Q: The target is a DUF1364 domain-containing protein from Ralstonia mannitolilytica: MTYRDRKLLSVIHELPCMNCGIHGMTQAAHRNEGKGMGIKTSDALVAALCVDCHRELDSGKNWLREERRDFWNRMYVKTMQQLIERGLIEVAK
The starting binder is an antibody Fv, heavy chain then light chain: VH: EVQLVESGGGLVQPGRSLKLSCLASGSTSNIFYMKWIRQAPGKGLEWVASIDEDGDDKYYADTVKGRFTISRDNARNTLYLQMTSLRSEDTALYYCAADLFGGGGKAEEFWGPGTVVTVSS VL: EIVLTQSPTTMAASPGEKVTLNCLASSSVNLITWYQQKSGASPKLWIYGTSKLASGVPNRFSGSGSGTSYSLAISSMEAEDVATYYCLHHSFSNNLTFGAGTKLELK

Structure prediction before any mutation:
């Protein structure tokens, strides 16, 4: 069972882009781990990226696989840091 | 809200250095990215440099790479621009701008009044 | 890198007229930001995410576009709308490019 959380994704869409800092068209960029499977990963594994940054990550032609993964990981770390530090998610009591 | 005040501008000769400061006050905990934008007299806006919230990532316009260094001190709520090897084309009003980490997906951005840099023989 | 071409360079409009300012990108983008700058003042964020109005921006303003062609429109010109308007693109590599601006005047 893959974790799905519409409320979390709604929060992600309201964040600034973790790459460029702009608001307005932020998407939930899921981790692309499904090697040959086509299965969408957990909603817990999303980075906040605007449409232009997300498009470049997914469709940019000059990326090595490792560069693509490393960039997504960096954006994910920033996303989780902001979610927690801004009080947008919190530890259950 | 957030107020930004730049300082450190002045008249200098080509090849010299200046360090600009931008002090943020008010509700500064929400500041995210910060930027320097300049405007030559009678001209349009030109981006100079940007820095992320933690100061880990810094970005520069091609026209200033290798000569200018952006930095921030979050404990002092201050953004800096160290300018070296100044040229006449660096003459401009330098604005500090701050993006806020806006709640509810609304973008907010604050700009200072700018500090004048004049590079002339 | 992306070049933004704004047209016209200068425009005059009478009160009540519809105004359209154009921003042409040298290659396809998805997001354009607009700034308003009044004479003697710092720029203000005006439209972000191509079509979202910044706080305090009157509803007579709108933003639209896709691909290479973007615009800022004013449904009914008012005297307070006199300003220079800049479009901006923020690239993936965090290079920010401004257009040269359109100066909007009252006719």
């Amino acid at each position: 069972m893959t974790y799905r959380d519409r409320k979390l994704l709604s929060v992600i869409h309201e964040l600034p882009c973790m790459n460029c800092g702009i608001h307005g068209m932020t998407q939930a960029a899921h981790r692309n781990e499904g090697k040959g499977m086509g299965i969408k990963t957990s909603d817990a594994l999303v980075a906040a990226l605007c449409v232009d940054c997300h498009r470049e990550l997914d469709s940019g032609k000059n990326w090595l696989r490792e560069e693509r993964r490393d960039f997504w990981n960096r954006m994910y770390v920033k996303t989780m840091q902001q979610l927690i530090e801004r009080g947008l998610i919190e530890v259950a009591k | 809200e957030v107020q930004l005040v730049e300082s450190g501008g002045g008249l200098v000769q080509p090849g010299r250095s200046l360090k600009l400061s931008c002090l943020a006050s008010g509700s500064t905990s929400n500041i995210f990215y910060m930027k320097w934008i300049r405007q030559a007299p009678g001209k349009g806006l030109e981006w100079v440099a940007s820095i992320d919230e933690d100061g880990d990532d810094k970005y520069y316009a091609d026209t200033v790479k290798g000569r200018f260094t952006i930095s921030r001190d979050n404990a002092r709520n201050t953004l800096y621009l160290q300018m070296t090897s100044l040229r006449s084309e660096d003459t401009a009003l330098y604005y500090c701008a701050a993006d806020l980490f806006g709640g509810g997906g609304k973008a907010e951005e604050f700009w200072g009044p700018g500090t004048v840099v004049t590079v002339s023989s | 890198e992306i070049v933004l071409t704004q047209s016209p360079t200068t425009m005059a409009a009478s009160p009540g007229e519809k105004v359209t300012l154009n921003c042409l990108a040298s290659s396809s983008v998805n997001l354009i930001t607009w700034y308003q700058q009044k004479s003697g003042a710092s720029p203000k964020l005006w439209i972000y995410g191509t079509s979202k109005l910044a706080s305090g921006v009157p509803n007579r303003f709108s933003g639209s576009g896709s691909g290479t062609s973007y615009s800022l429109a004013i449904s009914s010109m008012e005297a307070e709308d006199v300003a220079t308007y800049y479009c901006l693109h923020h690239s993936f590599s965090n290079n920010l490019t401004f257009g040269a601006g359109t100066k909007l005047e009252l006719k």
Where does the antibody sit, and how are effects judged?

A: Every structure and every effect here is computed, not measured: each change is judged by how a structure prediction model scores the interface. Residues marked H: or L: belong to the binder, numbered sequentially along each chain; unmarked ones belong to the target. The modelled site centres on the target loop from L15 to M25. The heavy chain covers much of that loop and reaches a helix carrying K78, Q82 and R86. The light chain covers the loop's other side and the stretch from C50 to E56, with W63 and F71 close by.

Q: The first round combines H:F32I+H:G105Y. H:F32, in CDR-H1, lies against P16, M18 and G21. H:G105, in CDR-H3, shares a backbone-to-backbone H-bond with E14. What happens?

A: The pair is predicted to be severely damaging, so the start remains the current lead. Neither new side chain is placed reliably, so the model offers no contacts to explain the loss. Isoleucine does lack the aromatic ring of phenylalanine, but the two mutations can't be separated.

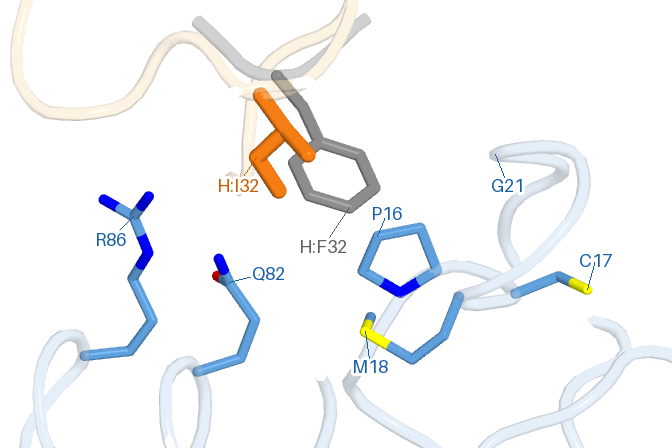
Close-up of H:F32I near target residues P16, M18, G21 and R86, with the old side chain gray, the new one orange and the target's residues blue. Dashes in these pictures mark polar contacts in a single prediction; the text follows the consensus of the predictions, so the two can differ.

Q: Next is H:Y33W alone. This CDR-H1 tyrosine H-bonds to the backbone of M18 and N19 and rests on C20 and G21. Does tryptophan suit the spot?

A: Y33W is a better predicted binder and becomes the current lead. The side-chain H-bonds go, but the tryptophan lies against N19, C20 and G21. Its larger aromatic surface probably makes up for the lost polar contacts.

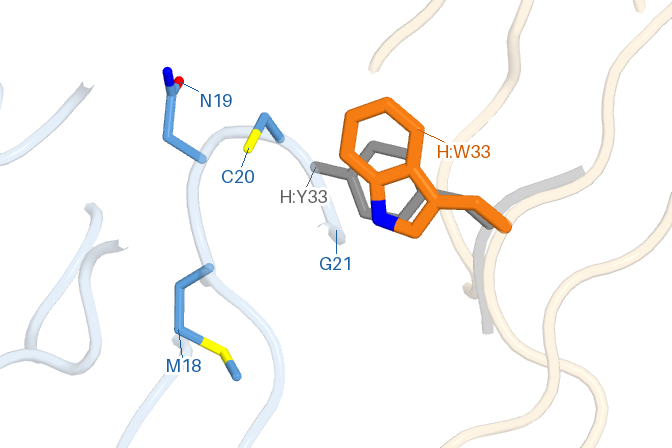
Close-up of H:Y33W beside target residues M18, N19, C20 and G21.

Q: Now H:W33F+H:Y59N+L:L31F. H:W33 has the contacts just described, and H:Y59 in CDR-H2 only grazes N19. L:L31, in CDR-L1, sits against M25, C50 and V51, and its backbone H-bonds to D52. How does the trio fare?

A: It is predicted to impair binding and is dropped. H:F33 keeps the same three neighbors, H:N59 touches nothing steadily, and L:F31 adds I22 but loses the backbone H-bond to D52. That lost bond may contribute, though the round can't say which mutation matters most.

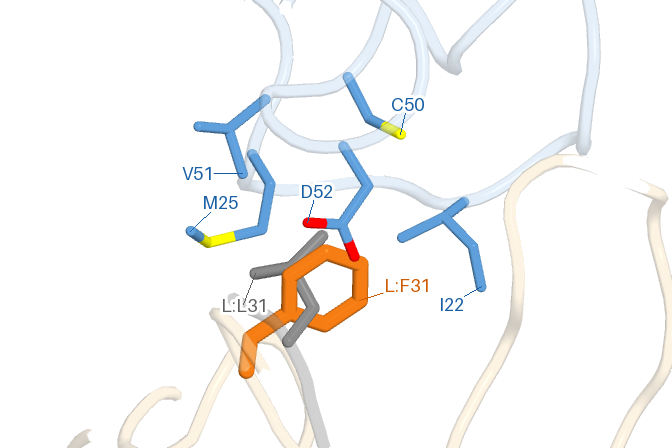
Close-up of L:L31F among target residues I22, M25, C50, V51 and D52.

Q: H:E53R+L:G49L comes next. H:E53, in CDR-H2, H-bonds to Q82 near the basic R86, while L:G49 in CDR-L2 hardly meets M25. What is the effect?

A: The modelled interaction gets far weaker, and the lead stands. Neither replacement has a dependable position. Swapping an acid for a base near R86 plausibly invites repulsion, but the leucine came along too, so the blame stays shared.

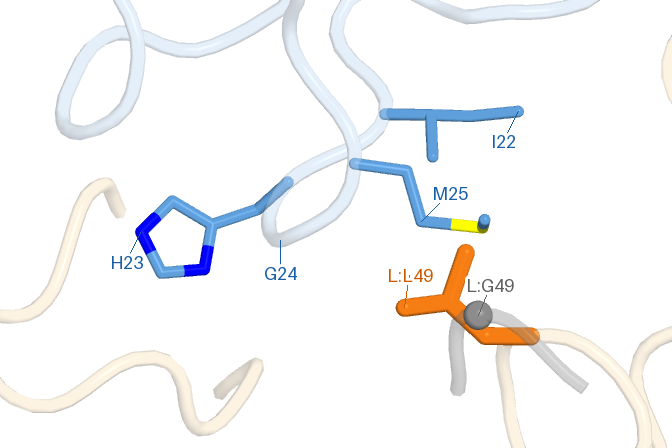
Close-up of L:G49L near target residues I22, H23, G24 and M25.

Q: What about H:I31F+H:G104Y? H:I31 in CDR-H1 has only marginal contact with R86, and H:G104 in CDR-H3 has much the same with E14.

A: Together they are predicted to diminish binding, so neither is kept. H:F31 still just brushes R86. H:Y104 gains V11, E14 and L88, yet H:W33 loses N19 and the backbone H-bond from H:L100 to H23 disappears. The new bulk may be disturbing neighboring contacts.

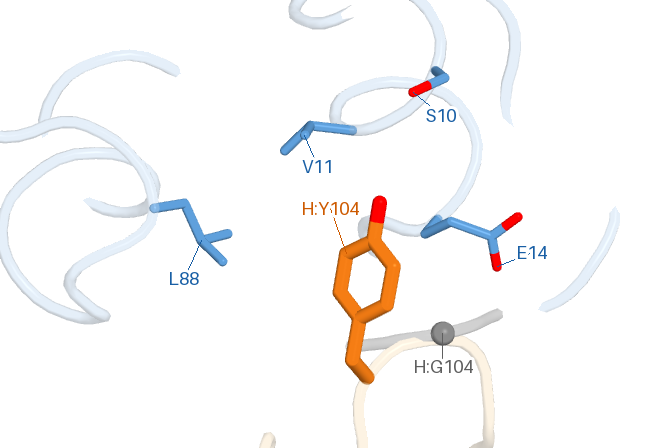
Close-up of H:G104Y near target residues V11, E14 and L88.

Q: H:G105F is now tried alone. The glycine still holds its backbone H-bond with E14. Does a large ring help here?

A: On this lead it is a poorer predicted binder, and the glycine stays. The phenylalanine rests on E14 and L88, but the backbone H-bond to E14 is lost, as are those from H:L100 and H:G102 to H23. Added nonpolar contact apparently doesn't repay those polar losses.

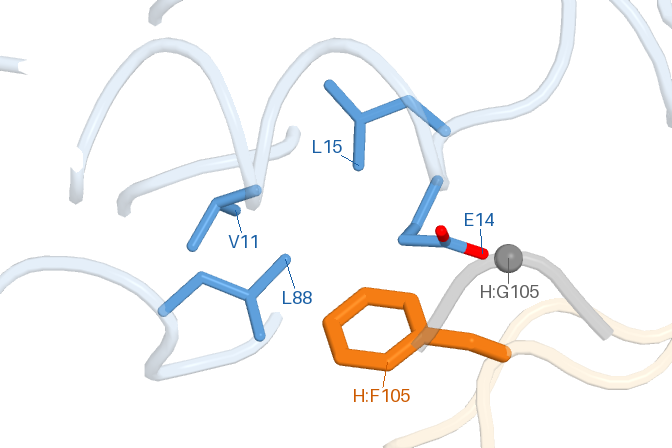
Close-up of H:G105F near target residues V11, E14, L15 and L88.

Q: The next pair is H:F32Y+L:N94L. H:F32 now lies against P16 and G21. L:N94, in CDR-L3, H-bonds through its side chain to the backbone of N19 and touches C20.

A: This combination is predicted to be highly damaging and is discarded. H:Y32 keeps P16 but not G21. L:L94 sits against N19 and C20 without the H-bond, since leucine has no polar group to make one. That is a likely cost, though the tyrosine may share in it.

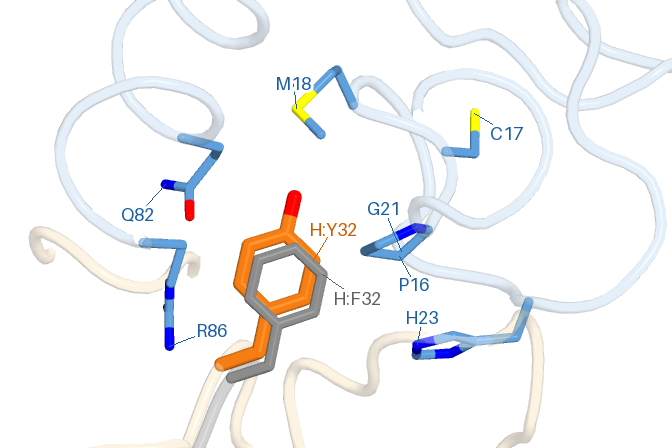
Close-up of H:F32Y near target residues P16, M18, G21 and R86.

Q: Then H:G105F+L:N30G+L:L31I. H:G105 and L:L31 are as before. L:N30 touches V51 and D52, H-bonds to D52 through both backbone and side chain, and reaches R55.

A: The trio is predicted to boost binding, and all three mutations enter the current lead. L:G30 keeps only its backbone H-bond to D52. L:I31 keeps its earlier contacts and adds I22. H:F105 again meets E14 and L88. Since that phenylalanine alone was unfavorable, the gain probably comes from the light-chain pair or its combination with it; the pair itself was never split.

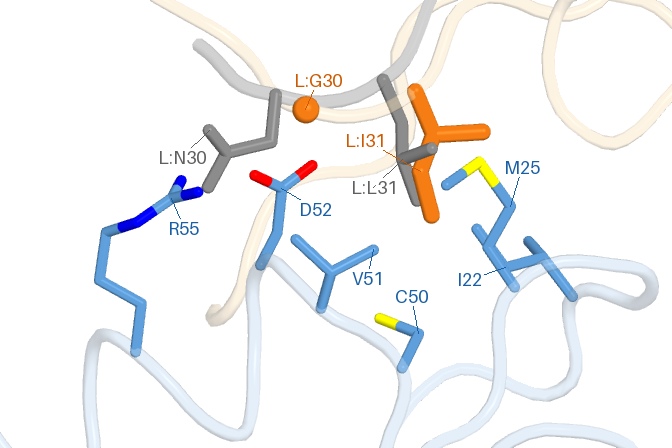
Close-up of L:L31I and L:N30G near target residues I22, M25, V51, D52 and R55.

Q: H:A107P follows. The alanine, in CDR-H3, sits against H23. Can proline replace it?

A: It is predicted to be tolerated, with essentially no change, so the lead keeps alanine. Proline rests on H23 as well. Both side chains are small and nonpolar, which fits the neutral result.

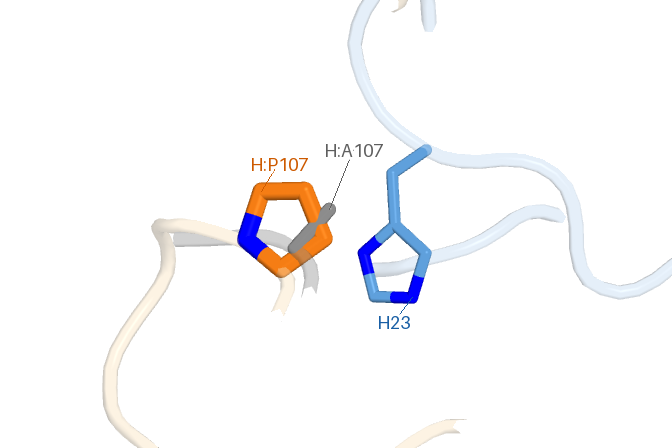
Close-up of H:A107P beside target residue H23.

Q: What does H:D52W do? This CDR-H2 aspartate forms a salt bridge with K78.

A: The modelled interaction gets weaker, and aspartate stays. Tryptophan lies against M18 and K78, but it has no negative charge to pair with the lysine. Losing that attraction is the likeliest reason.

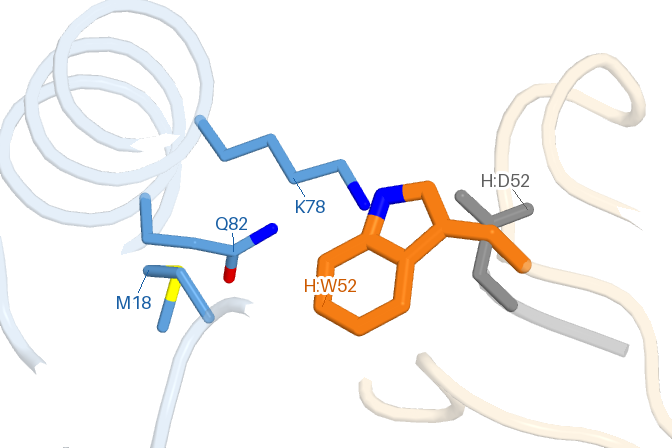
Close-up of H:D52W near target residues M18, K78 and Q82.

Q: Now H:E53K+H:G102D+L:I31F. H:E53 H-bonds to Q82 and forms a salt bridge with R86. H:G102 barely meets R86, and L:I31 lies against I22, M25, C50 and V51 with a backbone H-bond to D52.

A: This is a much poorer predicted binder, and nothing carries over. H:K53 puts a positive charge near R86, which should repel it. H:D102 gains little, and L:F31 keeps its neighbors but loses the H-bond to D52. The individual shares remain unknown.

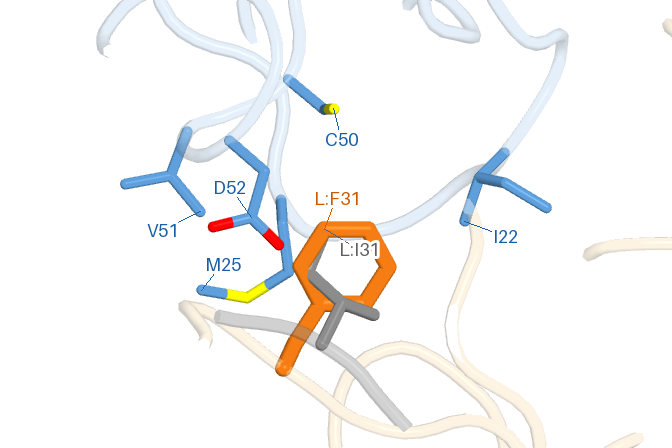
Close-up of L:I31F among target residues I22, M25, C50, V51 and D52.

Q: L:F92I is next. The phenylalanine, in CDR-L3, sits among C53, E56, W63 and F71, and its backbone H-bonds to N19.

A: It is predicted to impair binding, so phenylalanine remains. Isoleucine keeps every one of those contacts, so they don't explain the drop. A plausible reason is the loss of an aromatic ring beside W63 and F71.

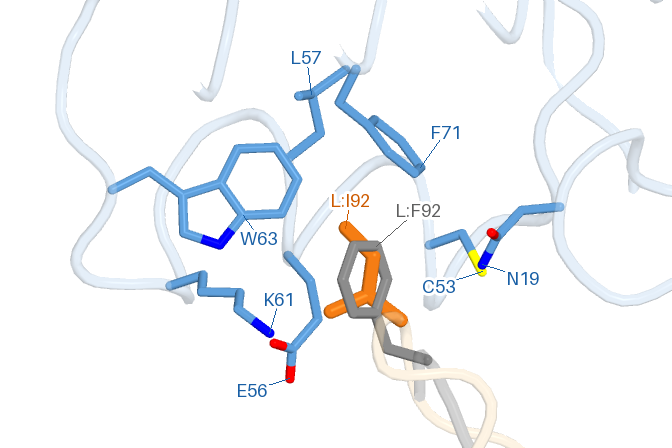
Close-up of L:F92I near target residues N19, C53, E56, W63 and F71.

Q: How about L:N94D alone? The asparagine still H-bonds to the backbone of N19 and touches C20.

A: The change is predicted to diminish binding sharply, and the lead is unchanged. Aspartate keeps no steady contact with the target. It is close in size to asparagine but negatively charged, so the charge is the likely problem.

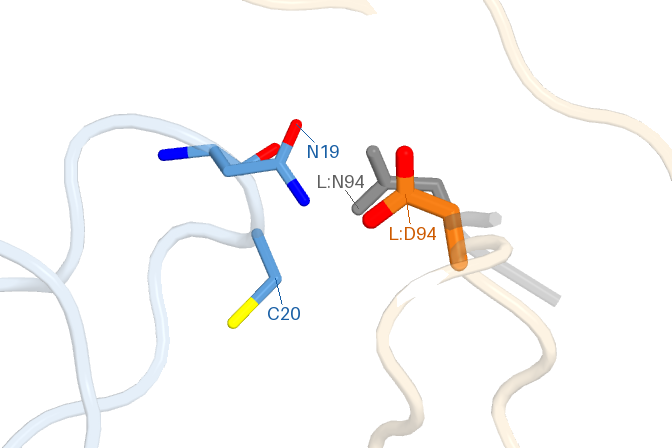
Close-up of L:N94D near target residues N19 and C20.

Q: The following round is H:F32L+H:F105V+L:I31L. H:F32 rests on P16, H:F105 on E14 and L88, and L:I31 has the contacts given earlier.

A: The trio is predicted to be strongly damaging and is rejected. H:L32 still meets P16, H:V105 only skims E14, and L:L31 loses both C50 and the backbone H-bond to D52. Reduced contact at the last two positions fits the result, but no single mutation can be blamed.

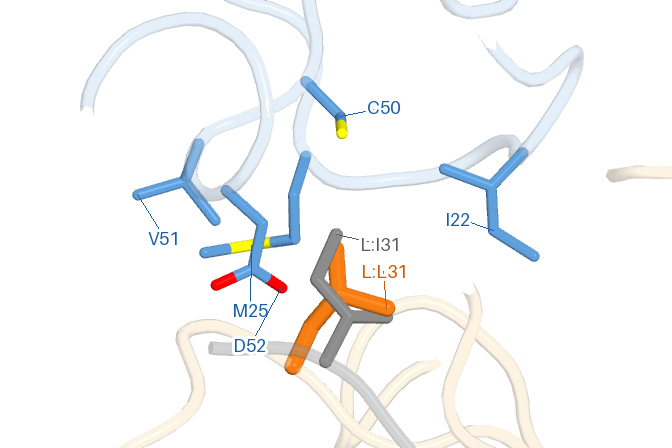
Close-up of L:I31L among target residues I22, M25, C50, V51 and D52.

Q: And H:N30S? In the current lead, this CDR-H1 asparagine has only a slight contact with R86.

A: Serine is predicted to be tolerated, leaving binding about level, and it isn't adopted. It too has only a slight contact with R86. Exchanging one small polar side chain for another seems to matter little here.

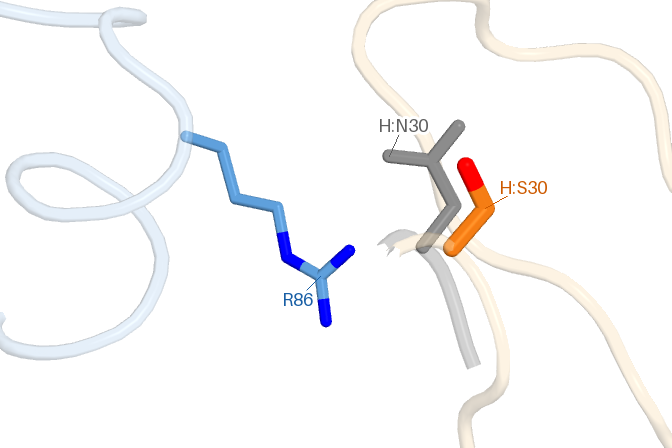
Close-up of H:N30S near target residue R86.

Q: Next, H:D54R+L:G30H+L:H90E. H:D54 in CDR-H2 hardly reaches Q81, L:G30 offers its backbone H-bond to D52, and L:H90 in CDR-L3 touches C20 and H-bonds to its backbone.

A: Binding is predicted to be badly impaired, so the lead holds. H:R54 gains Q81. L:H30 gains V51, D52 and R55, including an H-bond to R55. L:E90 touches C20 and I22 but loses its H-bond. One possible cause is the arginine's positive charge near the basic helix, but three changes are mixed here.

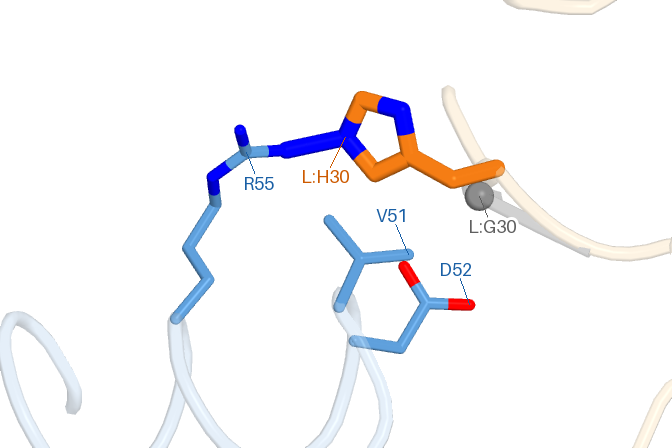
Close-up of L:G30H near target residues V51, D52 and R55.

Q: Then H:F105N+L:T50V. H:F105 rests on E14 and L88, while L:T50, in CDR-L2, has no steady contact. What changes?

A: The pair is predicted to be advantageous and becomes the current lead. H:N105 regains the backbone H-bond with E14, adds a side-chain H-bond to the backbone of G24, and touches both residues. L:V50 merely grazes M25. The polar asparagine is the likelier source of the gain, though valine's part is untested.

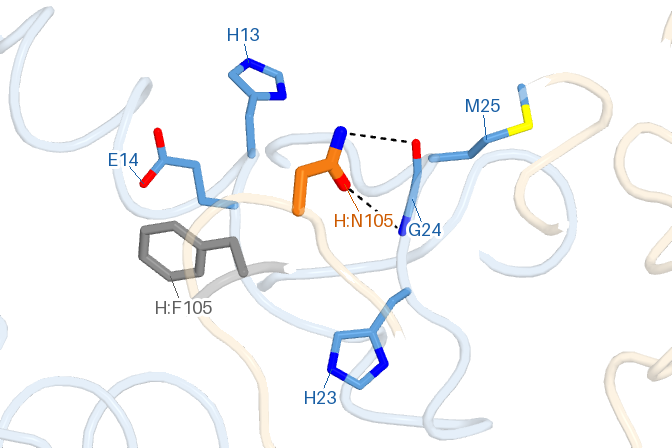
Close-up of H:F105N near target residues H13, E14, H23, G24 and M25.

Q: Finally for this position, what of H:D57T+H:L100G+H:N105F? H:D57 in CDR-H2 forms a salt bridge with K78, H:L100 in CDR-H3 makes a backbone H-bond to H23, and H:N105 is as just described.

A: The combination is a poorer predicted binder and isn't kept. H:T57 barely meets K78, H:G100 retains its backbone H-bond, and H:F105 trades its H-bonds to E14 and G24 for contact with V11, E14 and L88. Lost charge pairing and lost polar contacts both fit, but can't be weighed separately.

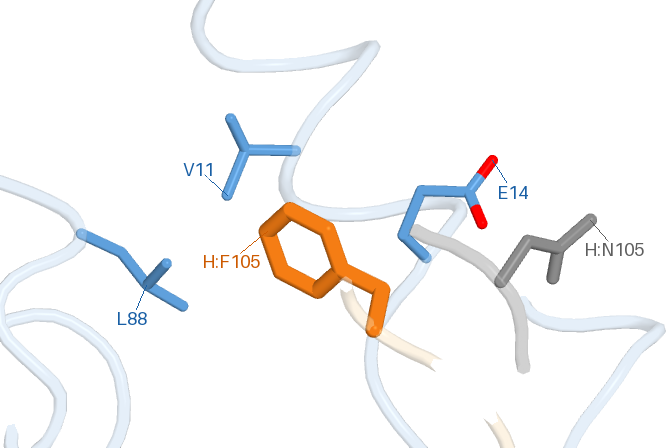
Close-up of H:N105F near target residues V11, E14 and L88.

Q: Which design is the overall best?

A: It is the current lead, which carries H:Y33W+H:G105N+L:N30G+L:L31I+L:T50V and is predicted to bind far better than the start. Whether it really binds is unknown.
Its sequence, heavy chain then light chain: VH: EVQLVESGGGLVQPGRSLKLSCLASGSTSNIFWMKWIRQAPGKGLEWVASIDEDGDDKYYADTVKGRFTISRDNARNTLYLQMTSLRSEDTALYYCAADLFGGGNKAEEFWGPGTVVTVSS VL: EIVLTQSPTTMAASPGEKVTLNCLASSSVGIITWYQQKSGASPKLWIYGVSKLASGVPNRFSGSGSGTSYSLAISSMEAEDVATYYCLHHSFSNNLTFGAGTKLELK

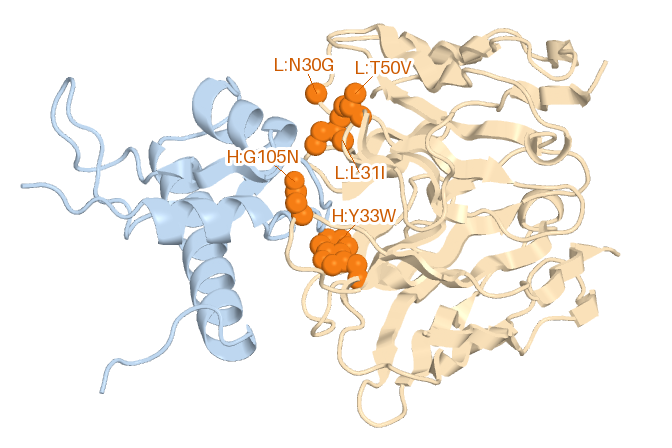
The whole final complex, with the target pale blue, the binder pale orange and the side chains that differ from the start as orange spheres.

Q: So what does this target want from a binder?

A: On the target loop, the predictions favor a broad aromatic at H:33, where tryptophan beats tyrosine against N19, C20 and G21. They favor a neutral, polar asparagine at L:94 to H-bond to the backbone of N19; aspartate alone is strongly unfavorable. At L:92 they favor phenylalanine over isoleucine near W63 and F71. Every round that replaces H:F32 does badly, but always alongside other mutations, so keeping it is prudent rather than proven.

Facing the basic helix, they favor acids: H:D52 pairs with K78, and losing it alone hurts. H:E53 and H:D57 look similar, though they were changed only in company. Positive charge at H:53 is best avoided, since both rounds containing it fare very poorly.

At H:105, a small polar asparagine that bonds with E14 and G24 looks best, while phenylalanine alone is worse than the original glycine. At L:31, isoleucine with its backbone H-bond to D52 is favored, next to glycine at L:30, but these preferences come from combined rounds. H:30 and H:107 appear tolerant of the one small substitution tried at each. Above all, extra contact is no guarantee of a better predicted binder: several bulkier side chains gain neighbors and still lose ground.